Client: My target is small ribosomal subunit protein bS6 from a Spirochaetota bacterium: MNKYELIVILRPSDKLESLKEKVREILKKNQVVIESDDPWGIRSLAYTIDRANDGYYEYFIAQINPTAVSNIIAEFRLQPDILRYLFVKLPTLSKTA

My starting antibody Fv is: VH: EVQLVESGGGLVQPGGSLRLSCAASGFTFSEVGMNWVRQAPGKGLEWVSYISDDGSRIYYADSVKGRFTISRDNAKNSLYLQMNSLRAEDTAVYYCARAYDYEFPYGHYFSIDYWGQGTLVTVSS VL: DIVMTQSPLSLPVTPGEPASISCRSSQSLLISEGYNALDWYLQKPGQSPQLLIYLAEFRFSGVPDRFSGSGSGTDFTLKISRVEAEDVGVYYCMQIYGNPTFGQGTRLEIK

Modelled complex:
């Protein structure tokens, strides 16, 4: 298990809440442990993605098995309304003197 | 708190050698890549080198390739830069800097999230 | 090497006013995953650099929301919606598409 920042960018539509739930289902299926969930809300995209000019941004801090990251990405790609996703590996804190 | 403390800077003649060290604390050093970045006095920033968490990936700027060697000792939480065949244009403050590593399936990309205070290397005859 | 060109090189700003800094790369920084491989850093006087914006658009932890990044391909912009005195320093863009290279820097000053 490694600590990750995960940013997911979703199409802002009337199905947004069900899409958020789908994201959580995919994470749970892959044994992800969400430590924090920080919704940034709807923001303008840096450029147009699949005819969207805005996206719904959600930030997670999560424990993810590094071998599961590719599987999560593959499942996210099957959801056309998941516009972008970004994984950043974070170091654990050290208290070694 | 994250700390990166560089040491080993000083005055050296052209053609000489110098070894920089960086002591890391406040995070698990073996889990992240590391960088050296330099800044000549009164000038802009220049990336120098990167080494991955396990040392399996190493990159150098063209300006230092063949002369500088980056290494790390994860048991000692330490990053090193061996600098050989030094030139006047290598005069700079050298920063030890932590990588912000992305998980992308194609290509290897890293930003730089924490920087040390730097150590000055002066190459002068 | 990918050449990064910043403009302006010097930017005097009145406190409370917006500021905009441009960065242009010699080739596209758009990676296959759909992100732009470009960062923004600030070096305050007498300090080490700090990360502000990563992958052209994401604010690093602790960076105030008055900072924003935009752009794609070869043209990128850092905006400060209302400049504060603490924002003084030199701003650098850096590409991470290949071996990293920085722009020349933009010195932001209070006039």
């Amino acid at each position: 298990m490694n600590k990750y920042e995960l940013i997911v960018i979703l199409r802002p539509s009337d199905k947004l809440e069900s899409l958020k739930e789908k994201v959580r289902e995919i994470l749970k299926k892959n044994q992800v442990v969400i430590e924090s969930d920080d919704p940034w809300g709807i923001r303008s995209l840096a450029y147009t993605i699949d005819r969207a000019n805005d996206g719904y941004y959600e930030y997670f801090i999560a424990q993810i098995n590094p071998t599961a990251v590719s599987n999560i990405i593959a499942e996210f790609r099957l959801q056309p309304d998941i516009l972008r996703y970004l994984f950043v590996k974070l170091p654990t804190l050290s208290k070694t003197a | 708190e994250v700390q990166l403390v560089e040491s080993g800077g000083g005055l050296v003649q052209p053609g000489g050698s110098l070894r920089l060290s960086c002591a890391a604390s406040g995070f698990t050093f073996s889990e992240v890549g590391m960088n050296w970045v330099r800044q000549a006095p009164g000038k802009g920033l220049e990336w120098v080198s990167y080494i991955s968490d396990d040392g399996s990936r190493i990159y150098y700027a063209d300006s230092v390739k063949g002369r500088f060697t980056i290494s790390r000792d994860n048991a000692k939480n330490s990053l090193y830069l061996q600098m050989n065949s030094l030139r006047a244009e290598d005069t700079a403050v050298y920063y030890c800097a932590r990588a912000y590593d992305y998980e992308f399936p194609y290509g290897h990309y890293f930003s730089i999230d924490y920087w040390g205070q730097g150590t000055l290397v002066t190459v002068s005859s | 090497d990918i050449v990064m060109t910043q403009s302006p090189l010097s930017l005097p700003v009145t406190p409370g006013e917006p500021a905009s800094i441009s960065c242009r790369s010699s080739q596209s920084l758009l990676i296959s995953e759909g992100y732009n491989a470009l960062d923004w850093y600030l070096q305050k006087p007498g300090q080490s650099p700090q990360l502000l914006i990563y992958l052209a658009e994401f604010r690093f932890s602790g960076v105030p929301d008055r900072f924003s990044g935009s752009g794609s391909g070869t043209d990128f912009t850092l905006k400060i919606s209302r400049v504060e005195a603490e924002d003084v320093g030199v701003y650098y863009c850096m590409q991470i598409y290949g071996n990293p290279t920085f722009g020349q820097g933009t010195r932001l000053e209070i006039k």

Where does it sit?

Consultant: Across the target's strands, around E5, I7 and R84 to K89, and over loops carrying Y47 and L90 to S94. Antibody residues are marked HC or LC, for heavy or light chain, and numbered sequentially along each chain; unmarked residues are the target's. Every structure and verdict here reflects a computed view of the interface, not a laboratory measurement.

Client: Would swapping the template, our best design so far, for the HC Y100V plus HC E103I mutant improve our hit?

Consultant: No, a predicted setback. HC Y100 hydrogen-bonds to E5 and lies against V88 and L90, whereas valine only grazes V88. HC I103 still contacts Y4 and F87 but loses the backbone hydrogen bond to F87. The links from HC D53 and HC D101 to K89 also disappear. This pair alone cannot apportion blame.

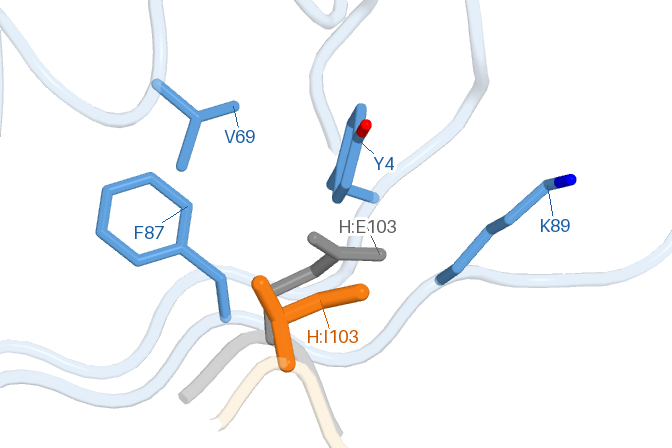
HC E103I, with the old side chain gray, the new one orange, and target Y4, V69, F87 and K89 blue. Here and below, any dashes link polar atoms that lie close in one sampled model; the discussion ignores those that don't recur across predictions.

Client: Is HC D101E with LC E57R deleterious to binding?

Consultant: Yes, severely so in the prediction. In the template, HC D101 pairs its backbone with K89, while LC E57 touches A46 and hydrogen-bonds to Y57. The mutant lengthens one acid and reverses the other's charge, but cannot be placed reliably, so the cause stays open.

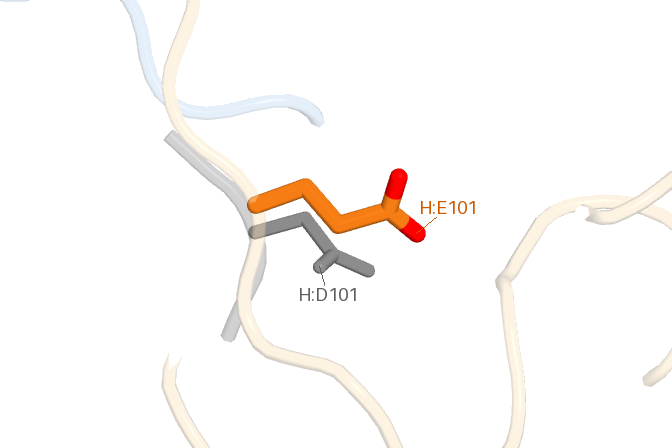
HC D101E, with no target residue near enough to draw.

Client: Consider HC V32R with HC E103D. Does it raise, lower or preserve binding?

Consultant: It lowers predicted binding sharply. HC V32 rests against P91, where a long, charged arginine may fit poorly, and aspartate shortens the side chain beside Y4 and F87. Without a dependable structure, both explanations are conjecture.

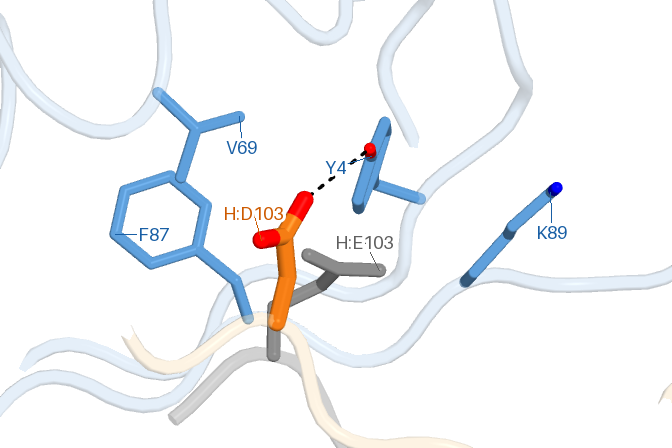
HC E103D beside target Y4, V69, F87 and K89.

Client: Tell me whether HC Y100V alone binds better or worse than the template.

Consultant: Worse, by prediction. The mutant's placement is uncertain, but valine has neither a hydroxyl for E5 nor a ring to span V88 and L90, which plausibly explains the loss.

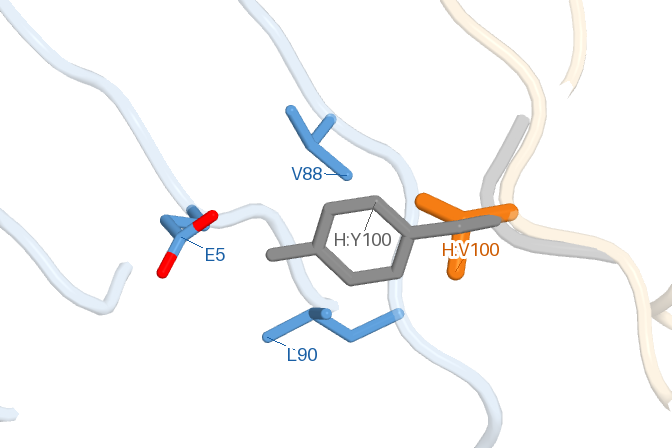
HC Y100V beside target E5, V88 and L90.

Client: Does LC Y54W compromise recognition?

Consultant: Yes, modelled recognition suffers. This framework tyrosine also hydrogen-bonds to E5, and leans on I7. Tryptophan is bulkier and lacks the hydroxyl, a likely problem, though no trustworthy arrangement emerges to confirm it.

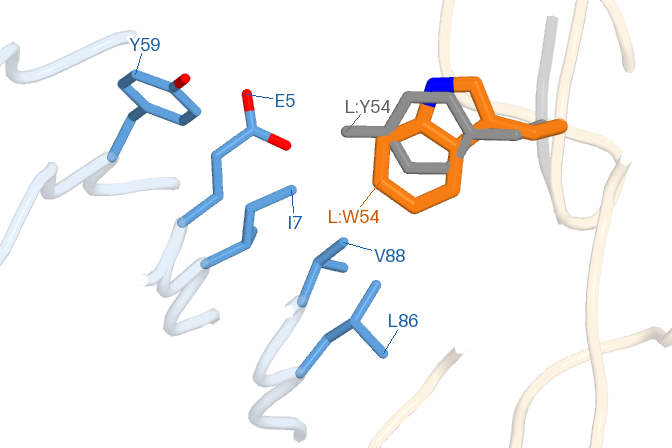
LC Y54W among target E5, I7, Y59, L86 and V88.

Client: Does HC V32E cost us anything?

Consultant: Yes, some predicted binding is lost. The new contacts are unresolved, but the nonpolar ring of P91 probably suits valine better than a carboxylate, which is costly to strip of water.

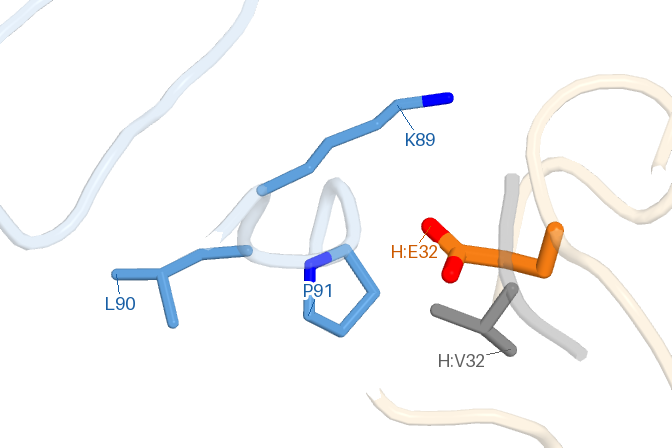
HC V32E near target K89, L90 and P91.

Client: Would switching to HC T28Q plus HC H108D improve our hit?

Consultant: Yes, a predicted improvement, and it becomes the template. Glutamine gives up threonine's side-chain hydrogen bonds to T92, but nestles against it and keeps the backbone pairing. Nearby, HC G26 gains a backbone hydrogen bond with S94, perhaps securing more of that loop. HC position 108 makes no stable target contact before or after, yet could act indirectly, so neither change earns sole credit.

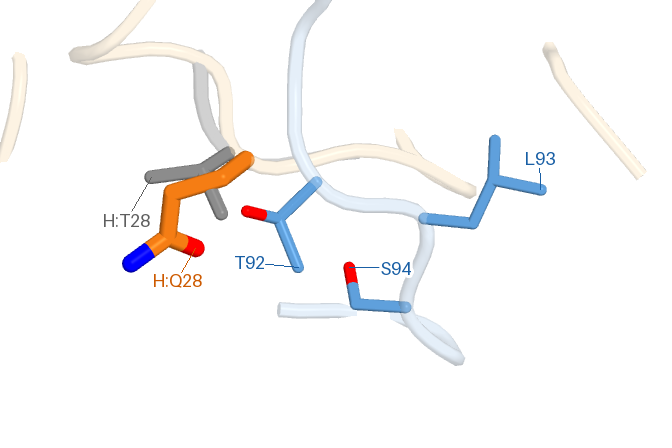
HC T28Q alongside target T92, L93 and S94.

Client: Is HC G26L with HC P105N deleterious?

Consultant: Yes, it is computed to be. HC L26 keeps the backbone bond to S94. HC P105 only brushes I73 and R77, and asparagine brushes just R77. Elsewhere, LC Y35 loses its packing against Y85. These small shifts don't clearly explain the result.

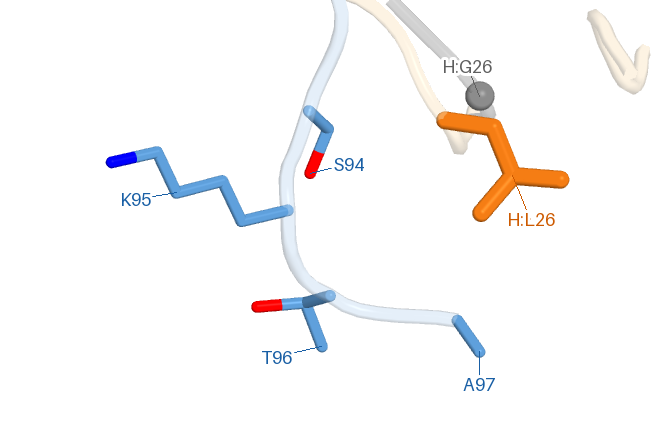
HC G26L near target S94, K95, T96 and A97.

Client: Consider LC E33D with LC A37M. Does binding rise, fall or hold?

Consultant: It rises in the prediction, so both changes join the template. Either acid at LC position 33 merely skims R84, and neither residue at LC position 37 steadily touches the target. The contacts don't explain the gain; better support for the antibody's loop is only a possibility.

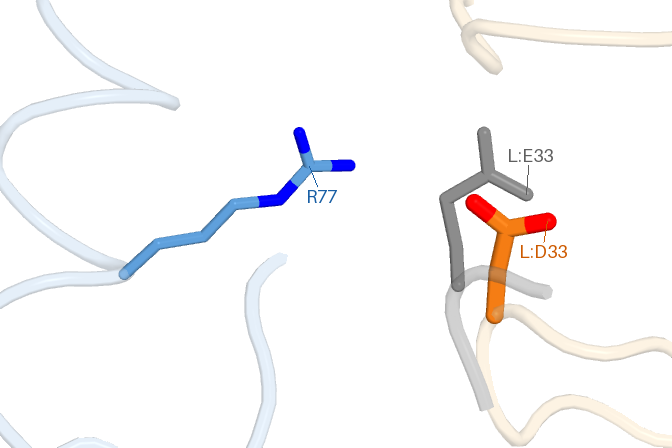
LC E33D near target R77.

Client: Does HC Y102R leave binding better or worse?

Consultant: Far worse, as modelled. Tyrosine sits against V88, while arginine makes only glancing contact with F87 and V88. The HC D53 salt bridge to K89 goes, as does some packing at L90 and P91. New contacts, including an LC D33 salt bridge to R77, don't compensate. This nonpolar patch seems to prefer a ring to a charge.

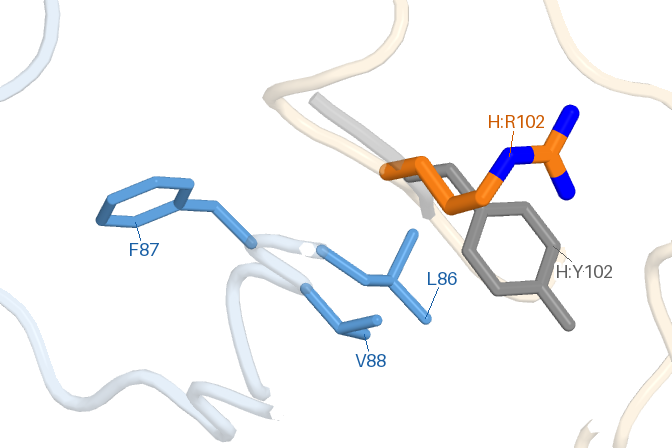
HC Y102R beside target L86, F87 and V88.

Client: Does LC F58E compromise recognition?

Consultant: Yes, recognition is predicted to weaken. Phenylalanine covers I7, W40, Y57 and L86. Glutamate exchanges all that for a salt bridge with R43, apparently a poor return for uncovering a hydrophobic surface.

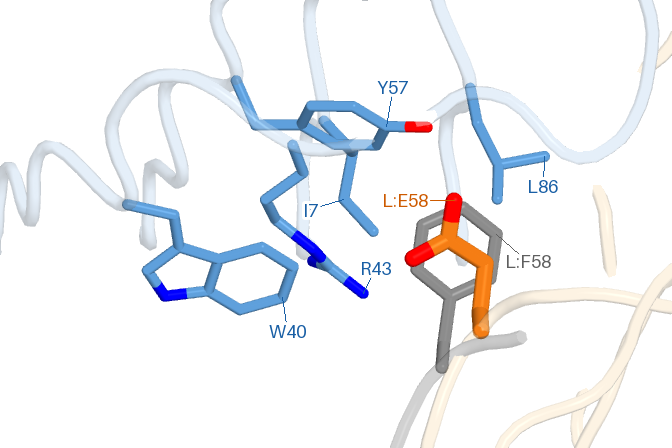
LC F58E among target I7, W40, R43, Y57 and L86.

Client: Does HC G26V with HC Y100L cost us anything?

Consultant: Yes, expected binding drops. HC V26 retains the backbone bond to S94. HC L100 still meets V88 but loses E5 and L90. That echoes the trouble with valine at HC position 100, although leucine's effect isn't isolated here.

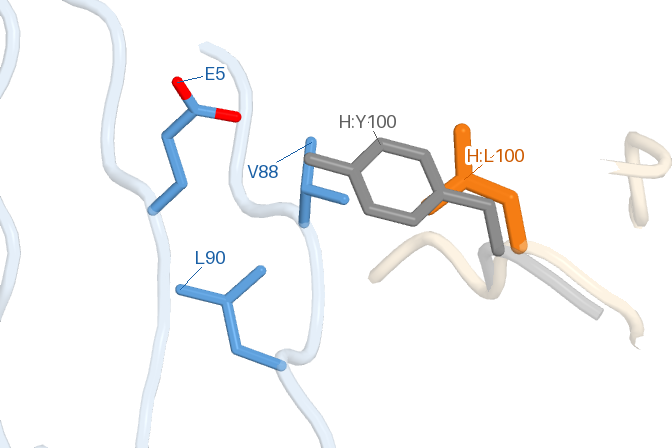
HC Y100L beside target E5, V88 and L90.

Client: Would replacing the template with the HC Y100R mutant improve our hit?

Consultant: No, a large predicted setback. Arginine turns the E5 hydrogen bond into a salt bridge and keeps V88, but loses L90. Matching the charge is apparently insufficient; tyrosine probably fits because it combines a polar tip with a rigid, flat surface.

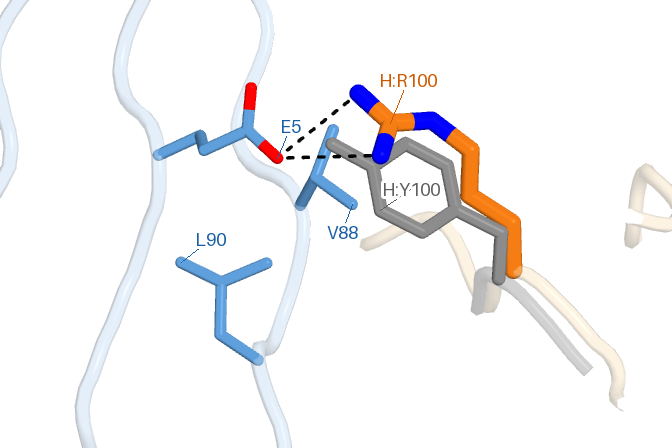
HC Y100R beside target E5, V88 and L90.

Client: Is HC V32W with HC D101W deleterious?

Consultant: Yes, strongly, according to the prediction. The original residues touch P91 and pair with the K89 backbone, respectively. Two bulky rings may crowd that stretch, but the mutant's position is too uncertain to tell.

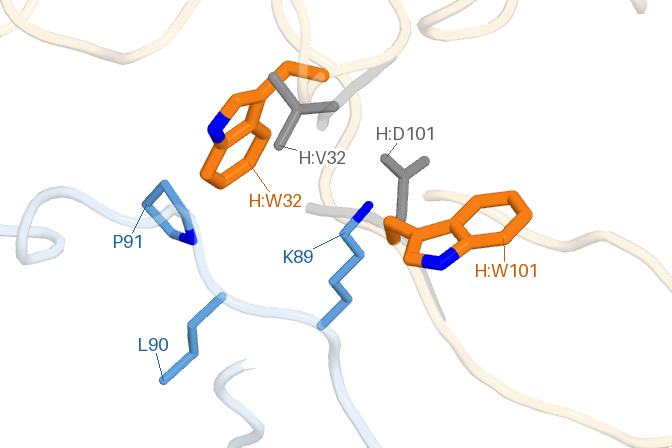
HC D101W and HC V32W near target K89, L90 and P91.

Client: Consider LC Y35F. Does it raise, lower or preserve binding?

Consultant: It raises predicted binding and is carried into the template. Removing the hydroxyl sacrifices a hydrogen bond to the Y85 backbone, while the ring stays against R84, Y85 and L86. Perhaps that bond never repays the cost of taking the hydroxyl out of water.

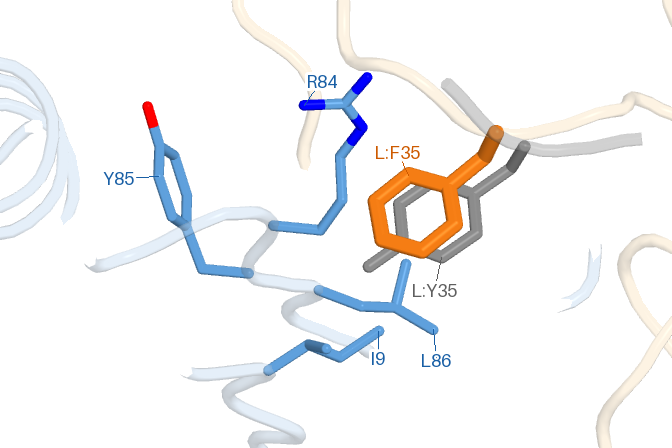
LC Y35F among target I9, R84, Y85 and L86.

Client: Tell me whether LC G34H leaves binding better or worse.

Consultant: Worse, as computed. The backbone hydrogen bonds to Y47 and R84 survive. Elsewhere, LC E57 gains a salt bridge with R84 and LC F58 parts from W40. The contacts give no clear cause, though this loop may need a backbone shape that glycine adopts most easily.

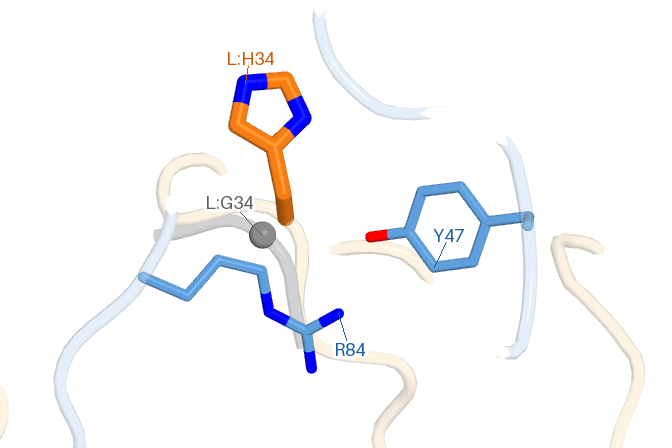
LC G34H near target Y47 and R84.

Client: Does HC R98K with LC G34S compromise recognition?

Consultant: Yes, predicted recognition declines. Lysine keeps arginine's contact with P91, serine keeps the backbone bonds to Y47 and R84, and LC D33 adds one to R84. Nothing there explains the decline. A glycine preference would fit both substitutions at LC position 34, but the lysine may contribute.

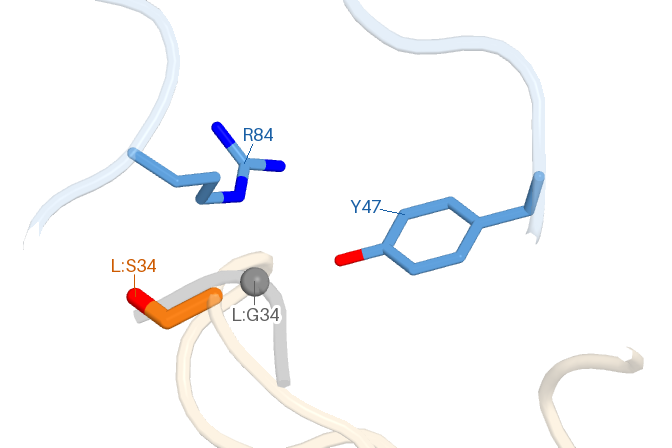
LC G34S near target Y47 and R84.

Client: Does HC D53T with LC F35I cost us anything?

Consultant: Yes, a great deal of predicted binding. Threonine forfeits the K89 salt bridge, and isoleucine keeps R84 but loses the ring's contacts with Y85 and L86. LC L30 also leaves Y47. Either change, or both, could be responsible.

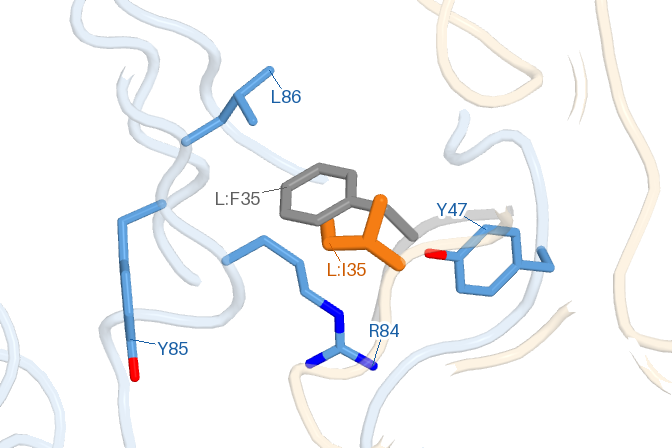
LC F35I among target Y47, R84, Y85 and L86.

Client: Which design is best overall?

Consultant: The one carrying HC T28Q, HC H108D, LC E33D, LC A37M and LC Y35F. It is predicted to be far better than the start, with a confidently modelled interface: VH: EVQLVESGGGLVQPGGSLRLSCAASGFQFSEVGMNWVRQAPGKGLEWVSYISDDGSRIYYADSVKGRFTISRDNAKNSLYLQMNSLRAEDTAVYYCARAYDYEFPYGDYFSIDYWGQGTLVTVSS VL: DIVMTQSPLSLPVTPGEPASISCRSSQSLLISDGFNMLDWYLQKPGQSPQLLIYLAEFRFSGVPDRFSGSGSGTDFTLKISRVEAEDVGVYYCMQIYGNPTFGQGTRLEIK

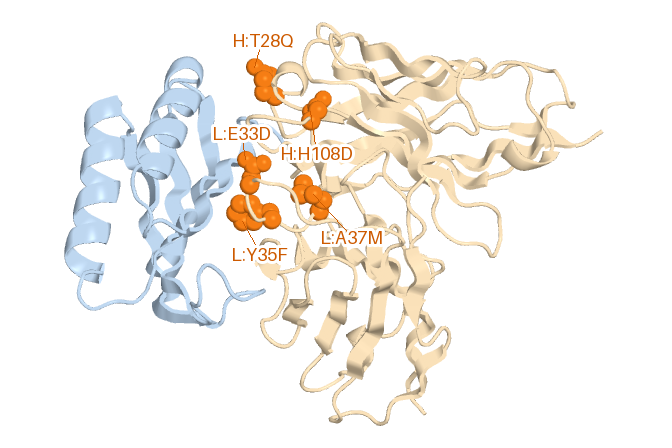
The whole final complex, with the target pale blue, the binder pale orange and side chains that differ from the start as orange spheres.

Client: What does this target want from a binder?

Consultant: The predictions favor aromatic rings over its strands: HC Y102 at L86 and V88, LC F58 at I7, W40, Y57 and L86, and LC F35 along R84 to L86. Tyrosine is preferred where it can bond to E5, at HC Y100 and LC Y54, while LC position 35 does better without the hydroxyl.

Around that core, the favored design pairs backbones through HC E103 with F87, HC D101 with K89, HC Q28 with T92 and HC G26 with S94. It keeps a small nonpolar HC V32 against P91, glycine at LC position 34, and the HC D53 acid facing K89, though that acid's contribution is never isolated.

The predictions argue against shrinking those rings to aliphatic side chains, replacing HC V32 with a charged residue, or giving LC G34 a side chain. Above all, they disfavor trading aromatic packing for charge, even when a new salt bridge forms.